Biochemist: The target is a helix-turn-helix transcriptional regulator from Atopobiaceae, and the binder is an 87-residue minibinder.

Target sequence: MLHAMQIIPDVARTHVCTQVEVDMRSMLKVRLFEADMSQKELAERVGVSKDTVWRWTTDEGVGSMTLRRAVEVSEVLGCDVDGQFGLFRR

Starting design: SNKMRFQITIEFDKKELLKLFSEDDLKEVLEYATKLVKELGAQFLMAAEANGSLSFPFTLKGKNYLITFDARIKDGNIYADMTVEEQ

In silico complex, binder last:
């Protein structure tokens, strides 16, 4: 088992960081429906307010979801982060 | 706002790239790579979700190259492992 390799990032490599913005619309209501999960239940499982989850279901508010939160939500719902079966559409 | 903001980290082995490029040319390659990431952020997000790759040809000083990014999501960030091959 390679636990040490998975938890120690390779920091020997040179890197450049850049910020990116992507226009997107929310698919969260669809994924909640497919998972038979309420907004309240999702909020409880990811540790945010119901108002925060509601905001994520709107096109106006989905941009407030961080990528870290998107990964968590997709794992809870059994969907992808992006793409055809993801939390976002263009 | 309906714009999602996230960071993409381009990782590369500088010693390997200096086998192909001078320091000044490598600077141009990195500027091009940064431009690609900024312009195609949506594609990088989709590729990273799939642990996939994106490749782009480019020409520098009359030689043809293929730049490849192997993308992944780790700890809520996108990492793109960049390699370059002369064509």
């Amino acid at each position: 088992m390679l636990h040490a390799m998975q938890i120690i990032p390779d920091v020997a490599r040179t890197h450049v960081c850049t910020q990116v913005e992507v226009d997107m619309r929310s698919m969260l209501k669809v994924r909640l429906f497919e998972a038979d999960m309420s907004q309240k239940e999702l909020a409880e499982r990811v540790g945010v307010s119901k108002d925060t989850v509601w905001r994520w279901t709107t096109d106006e508010g989905v941009g407030s979801m961080t990528l870290r939160r998107a990964v968590e939500v997709s794992e809870v719902l059994g969907c992808d982060v992006d793409g055809q079966f993801g939390l976002f559409r263009r | 706002s309906n714009k999602m903001r996230f960071q993409i980290t381009i990782e590369f082995d500088k010693k390997e790239l200096l086998k192909l490029f001078s320091e000044d040319d490598l600077k141009e390659v990195l500027e091009y790579a940064t431009k690609l990431v900024k312009e195609l952020g949506a594609q990088f997000l989709m590729a990273a979700e799939a642990n996939g790759s994106l490749s782009f040809p480019f020409t520098l000083k009359g030689k043809n190259y293929l730049i490849t990014f192997d993308a992944r999501i780790k700890d809520g960030n996108i990492y793109a492992d960049m390699t370059v091959e002369e064509q």

How does the binder sit on the target?

Structural biologist: Its first strand pairs with a target strand, with binder Met4, Phe6, Ile8, Ile10 and Phe12 making backbone hydrogen bonds along the stretch from target Val22 to Thr14. Its second helix reaches target Thr18, Asp80 to Asp82 and Arg90, while binder Ile73 and Ile78 rest on target Leu67. All the structures and outcomes here are computed predictions, and real binding may differ.

Biochemist: What does I10L do, in the binder's first strand?

Structural biologist: It is predicted to be neutral, so the starting design remains the parent, the best design so far. Leucine keeps isoleucine's backbone hydrogen bond to target Val16, an interaction that needs no particular side chain. Nearby, binder Phe12 shifts its packing from target His15 to Val16.

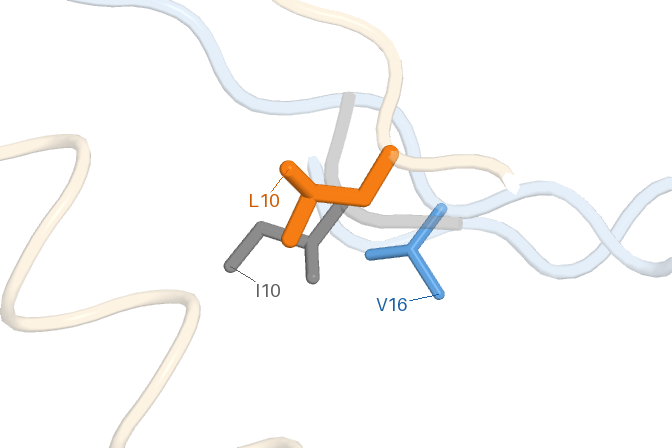
I10L beside target Val16, with the old side chain in gray, the new one in orange and target residues in blue. The close-ups each come from a single predicted structure, whose polar contacts are dashed; the discussion ignores those that don't recur across predictions.

Biochemist: What about F6E, in the same strand?

Structural biologist: That is a large predicted loss. Binder Phe6 lies against target Val20 and Val22, and with glutamate the model finds no reliable arrangement for the complex. Putting a charge where an aromatic ring covers hydrophobic side chains is probably costly.

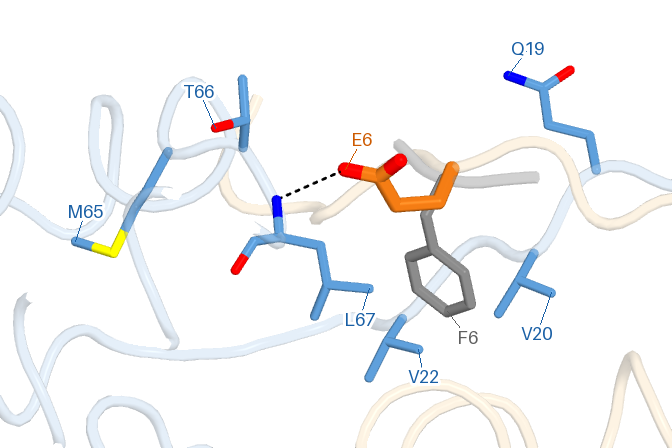
F6E with target Val20, Val22 and Leu67 among the surrounding residues.

Biochemist: How does a candidate combining I8F, K14M and D81A fare?

Structural biologist: It is predicted to be strongly deleterious, and its placement becomes uncertain. In the parent, binder Ile8 touches target Val20, binder Lys14 only grazes target Thr14, and binder Asp81 forms a salt bridge with target Arg13. The ring may crowd the strand, and alanine cannot form that bridge, but their effects cannot be separated here.

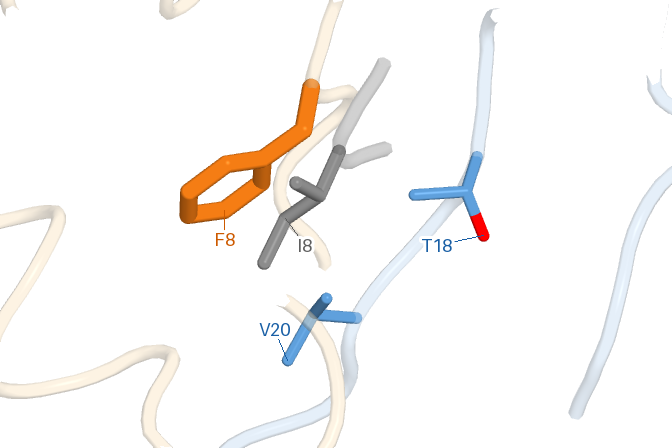
I8F next to target Thr18 and Val20.

Biochemist: And R5F, back in the first strand?

Structural biologist: A predicted loss. Binder Arg5 lies along target Glu21 and forms a salt bridge with it, while the candidate has no dependable binding mode. Phenylalanine offers nothing to complement that negative charge, which may be the reason.

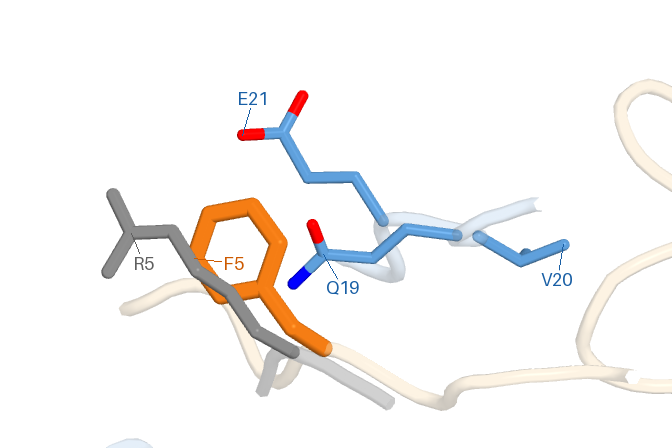
R5F near target Gln19, Val20 and Glu21.

Biochemist: What happens with G76N, in a binder loop?

Structural biologist: The predicted loss is large. Gly76 only brushes target Leu67 and Arg68, so lost contacts hardly explain why the model can no longer place the binder. The loop may need glycine's backbone freedom, or have little room for a side chain.

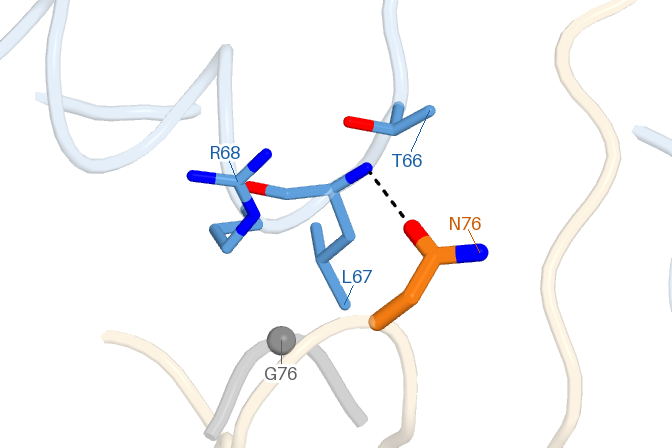
G76N beside target Thr66, Leu67 and Arg68.

Biochemist: Suppose L45A, E49M and G76L go in together?

Structural biologist: They are predicted to be strongly deleterious, leaving no trustworthy complex. Binder Leu45 normally contacts target Asp82, and binder Glu49 hydrogen bonds to the backbone of target Val81. Alanine offers less surface, methionine is a poor hydrogen bonder, and the loop glycine is gone again. Any of these could contribute.

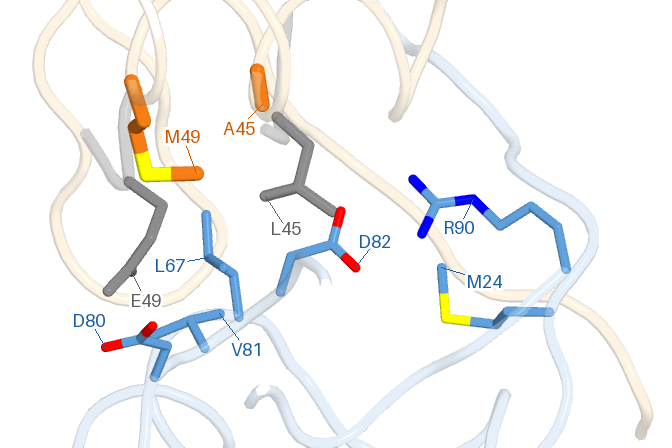
E49M and L45A laid onto the parent's pose, near target Asp80, Val81 and Asp82.

Biochemist: What about I8V with F12V and I78D?

Structural biologist: That set is a large predicted loss, with the binder's position unresolved. In the parent, Ile8 meets target Val20, Phe12 covers target Thr14 and His15, and Ile78 leans on target Leu67. Aspartate against a leucine looks unfavorable, but the other two side chains shrink as well, so the cause stays open.

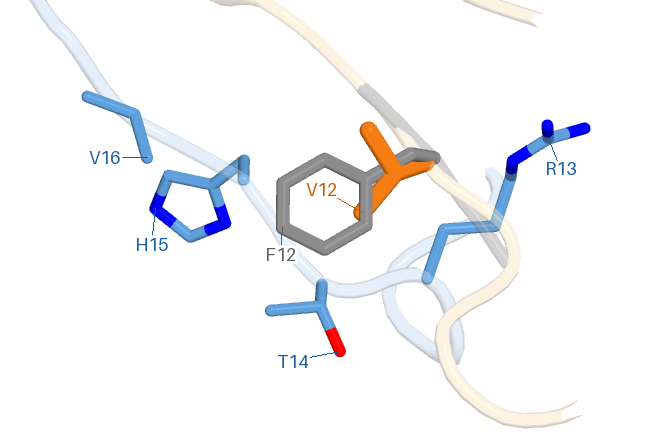
F12V laid onto the parent's pose, alongside target Arg13 to Val16.

Biochemist: What does I8T do alone?

Structural biologist: It is predicted to be neutral, and the parent stays. Threonine keeps the backbone hydrogen bond to target Thr18 but gives up the packing against Val20. Binder Thr34 replaces Val37 against target Thr18, and binder Ala42 leaves target Val22. Like isoleucine, threonine branches at its beta carbon, which may help preserve the strand.

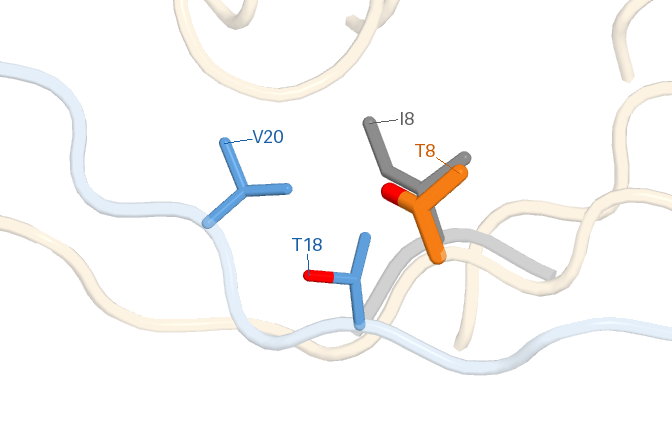
I8T with target Thr18 and Val20.

Biochemist: And L45I, in the binder's second helix?

Structural biologist: This one is predicted to be neutral too, and is not carried forward. Isoleucine retains leucine's contact with target Asp82 and adds Val81. Binder Met46 and Ile73 pick up target Asp82 and Val71, respectively, while binder Lys38 loses its hydrogen bond to target Thr18. The site seems to accept either isomer.

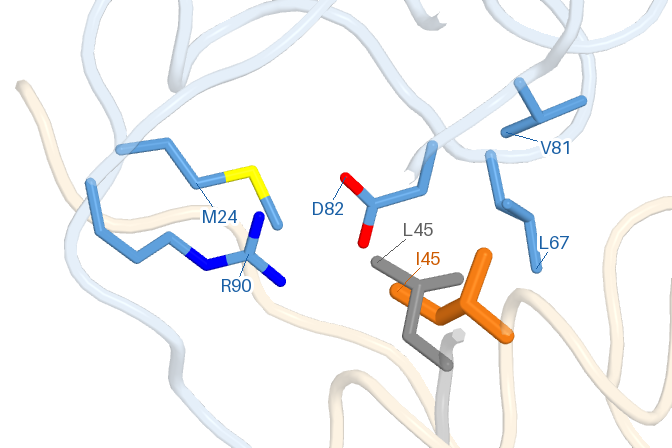
L45I near target Val81, Asp82 and Arg90.

Biochemist: How do K3R, I8S and K74E behave together?

Structural biologist: They give a predicted loss, and the model cannot settle on a complex. Binder Lys3 has a salt bridge to target Asp23, which arginine could in principle keep. Serine removes the branched side chain that meets target Val20, and binder Lys74 has no consistent target contact to lose. Serine is a plausible culprit, though it is not isolated.

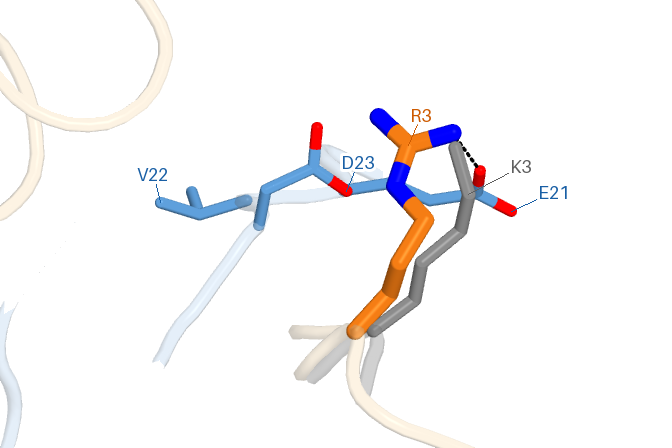
K3R beside target Glu21, Val22 and Asp23.

Biochemist: What if the helix takes L45F?

Structural biologist: The substitution is predicted to be strongly deleterious. Leucine fits against target Asp82, but phenylalanine yields no convincing placement. Since isoleucine is tolerated, the space may suit a medium aliphatic side chain and be too tight for a rigid ring.

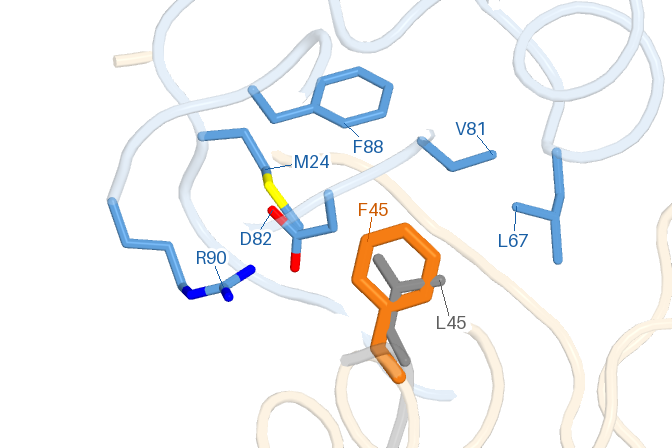
L45F with target Val81, Asp82, Phe88 and Arg90 among its neighbors.

Biochemist: What comes of K14Q, E49R and K74R?

Structural biologist: A predicted loss, with the docking left uncertain. Neither binder lysine has much contact with the target, whereas binder Glu49 sits close to target Asp80 and bonds to the Val81 backbone. Arginine would relieve the like-charge pairing, but it is longer and cannot accept that hydrogen bond. Its own effect is unknown in this combination.

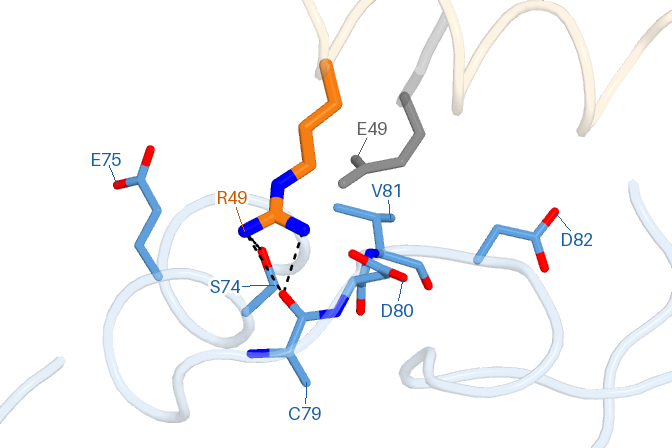
E49R near target Asp80, Val81 and Asp82.

Biochemist: And D81Y, in the binder's fourth strand?

Structural biologist: It is predicted to be deleterious. Binder Asp81 pairs with target Arg13, and with tyrosine no well-defined complex emerges. Losing the salt bridge is a likely explanation, though the added bulk could matter too.

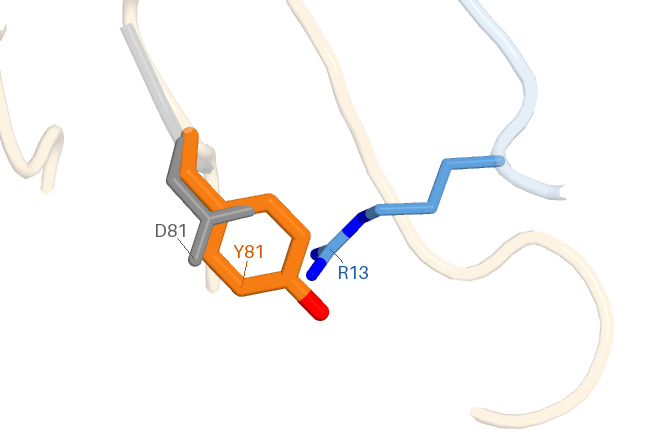
D81Y laid onto the parent's pose, opposite target Arg13.

Biochemist: What does I73L do, in the third strand?

Structural biologist: It is predicted to be beneficial, and this candidate becomes the parent. Leucine rests on target Leu67 just as isoleucine does, while binder Lys38 trades its hydrogen bond with target Thr18 for packing. The contacts do not really explain the gain, although leucine's shape may fit the hydrophobic surface better.

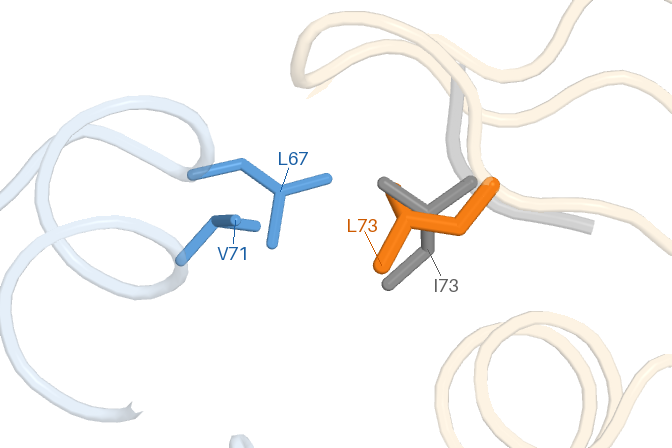
I73L beside target Leu67 and Val71.

Biochemist: How does that parent respond to I8Q?

Structural biologist: With a large predicted loss. Binder Ile8 bonds through its backbone to target Thr18 and touches Val20, but the glutamine candidate cannot be placed reliably. Threonine's tolerance suggests that polarity alone is not the problem. Glutamine's length and lack of beta branching are likelier causes.

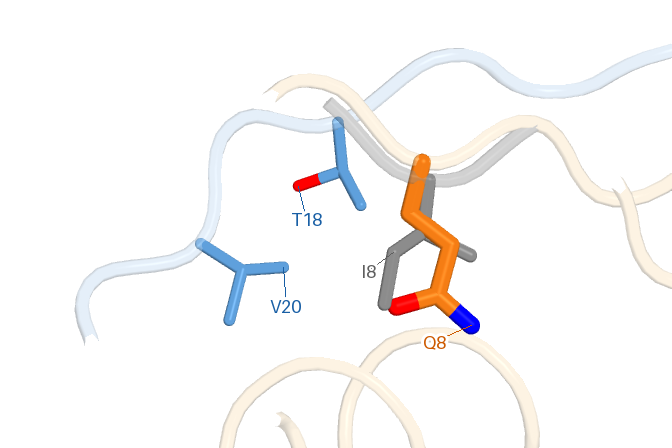
I8Q next to target Thr18 and Val20.

Biochemist: What about E49N, in the second helix?

Structural biologist: That is a large predicted gain, giving a new parent with both I73L and E49N. In the previous parent, glutamate bonds to the backbones of target Val81 and Asp82 but holds its negative charge near Asp80. Asparagine keeps those bonds and packs against Asp82 instead of Asp80 and Val81, so removing the repulsion probably helps. Binder Phe6 also reaches target Leu67, though binder Asn2 loses its backbone bond to target Met24.

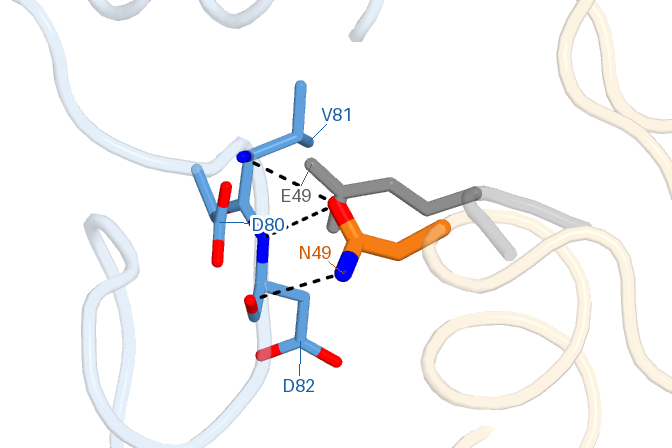
E49N with target Asp80, Val81 and Asp82.

Biochemist: And L73A on that background?

Structural biologist: It is predicted to be strongly deleterious. In this parent, binder Leu73 contacts target Val81, and with alanine the model loses any firm placement. A methyl group probably leaves a gap that either leucine or isoleucine can fill.

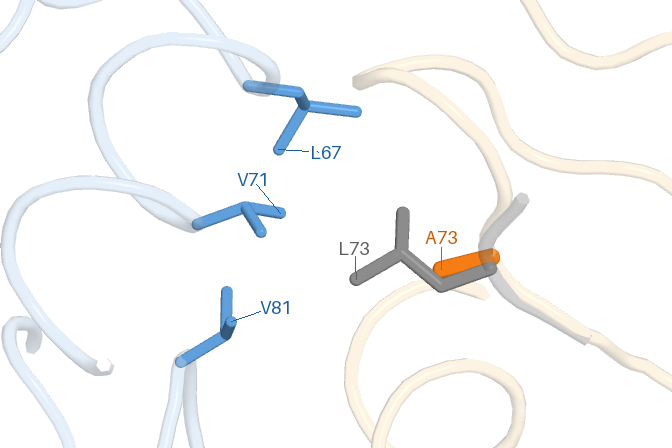
L73A laid onto the parent's pose, near target Leu67, Val71 and Val81.

Biochemist: What does F12Y do, at the end of the first strand?

Structural biologist: It is predicted to be neutral, so the parent keeps phenylalanine. Tyrosine preserves both the backbone bond and the packing with target Thr14, but loses the contact with His15. The added hydroxyl appears to be accommodated without finding a partner on the target.

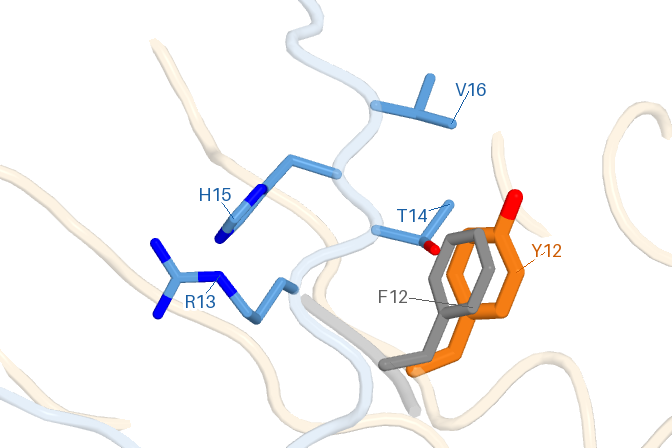
F12Y alongside target Arg13, Thr14, His15 and Val16.

Biochemist: How do N2L, I8V and M46E fare together?

Structural biologist: They bring a predicted gain, and all three are carried forward. Where binder Asn2 simply touches target Glu60, leucine makes a backbone hydrogen bond with it and packs against Gly63 and Ser64. Binder Val8 keeps isoleucine's contacts with target Thr18 and Val20, consistent with a preference for beta branching. Binder Met46 scarcely reaches target Asp82 and Arg90, whereas Glu46 makes a backbone hydrogen bond to Asp82. No one substitution can take the credit.

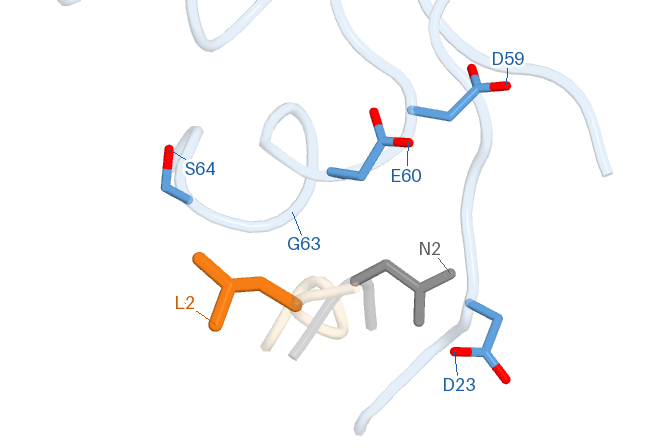
N2L near target Glu60, Gly63 and Ser64.

Biochemist: Which design is best overall?

Structural biologist: That last candidate, carrying N2L, I8V, M46E, E49N and I73L. It is a large predicted gain over the start, and its interface is modelled with confidence.

Final design: SLKMRFQVTIEFDKKELLKLFSEDDLKEVLEYATKLVKELGAQFLEAANANGSLSFPFTLKGKNYLITFDARLKDGNIYADMTVEEQ

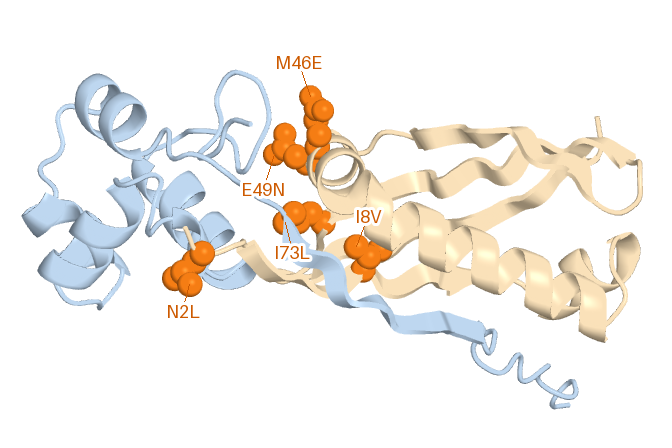
The final complex, with the target in pale blue, the binder in pale orange and the side chains that differ from the start as orange spheres.

Biochemist: So what does this target want from a binder?

Structural biologist: The predictions favor a strand paired along target Thr14 to Val22. On the binder, that means a large hydrophobic residue such as Phe6 over target Val20 and Val22, and a compact beta-branched residue at position 8. Position 10 accepts isoleucine or leucine, and position 12 phenylalanine or tyrosine. Arg5 is favored opposite target Glu21, as is binder Asp81 opposite target Arg13.

Beyond the strand, they favor hydrophobic cover for target Leu67 and Val81, with leucine at binder position 73 and Met4 and Ile78 also on Leu67. Binder position 45 suits leucine or isoleucine, and position 49 a short, uncharged side chain like asparagine that can bond to the target backbone. Binder Leu2 and Glu46 are supported only as part of a combination.

The predictions disfavor an acidic side chain at binder position 6 or 49, glutamine at 8, a phenyl ring at 5 or 45, tyrosine at 81 and alanine at 73. They also favor leaving binder Gly76 in place, even though it hardly meets the target.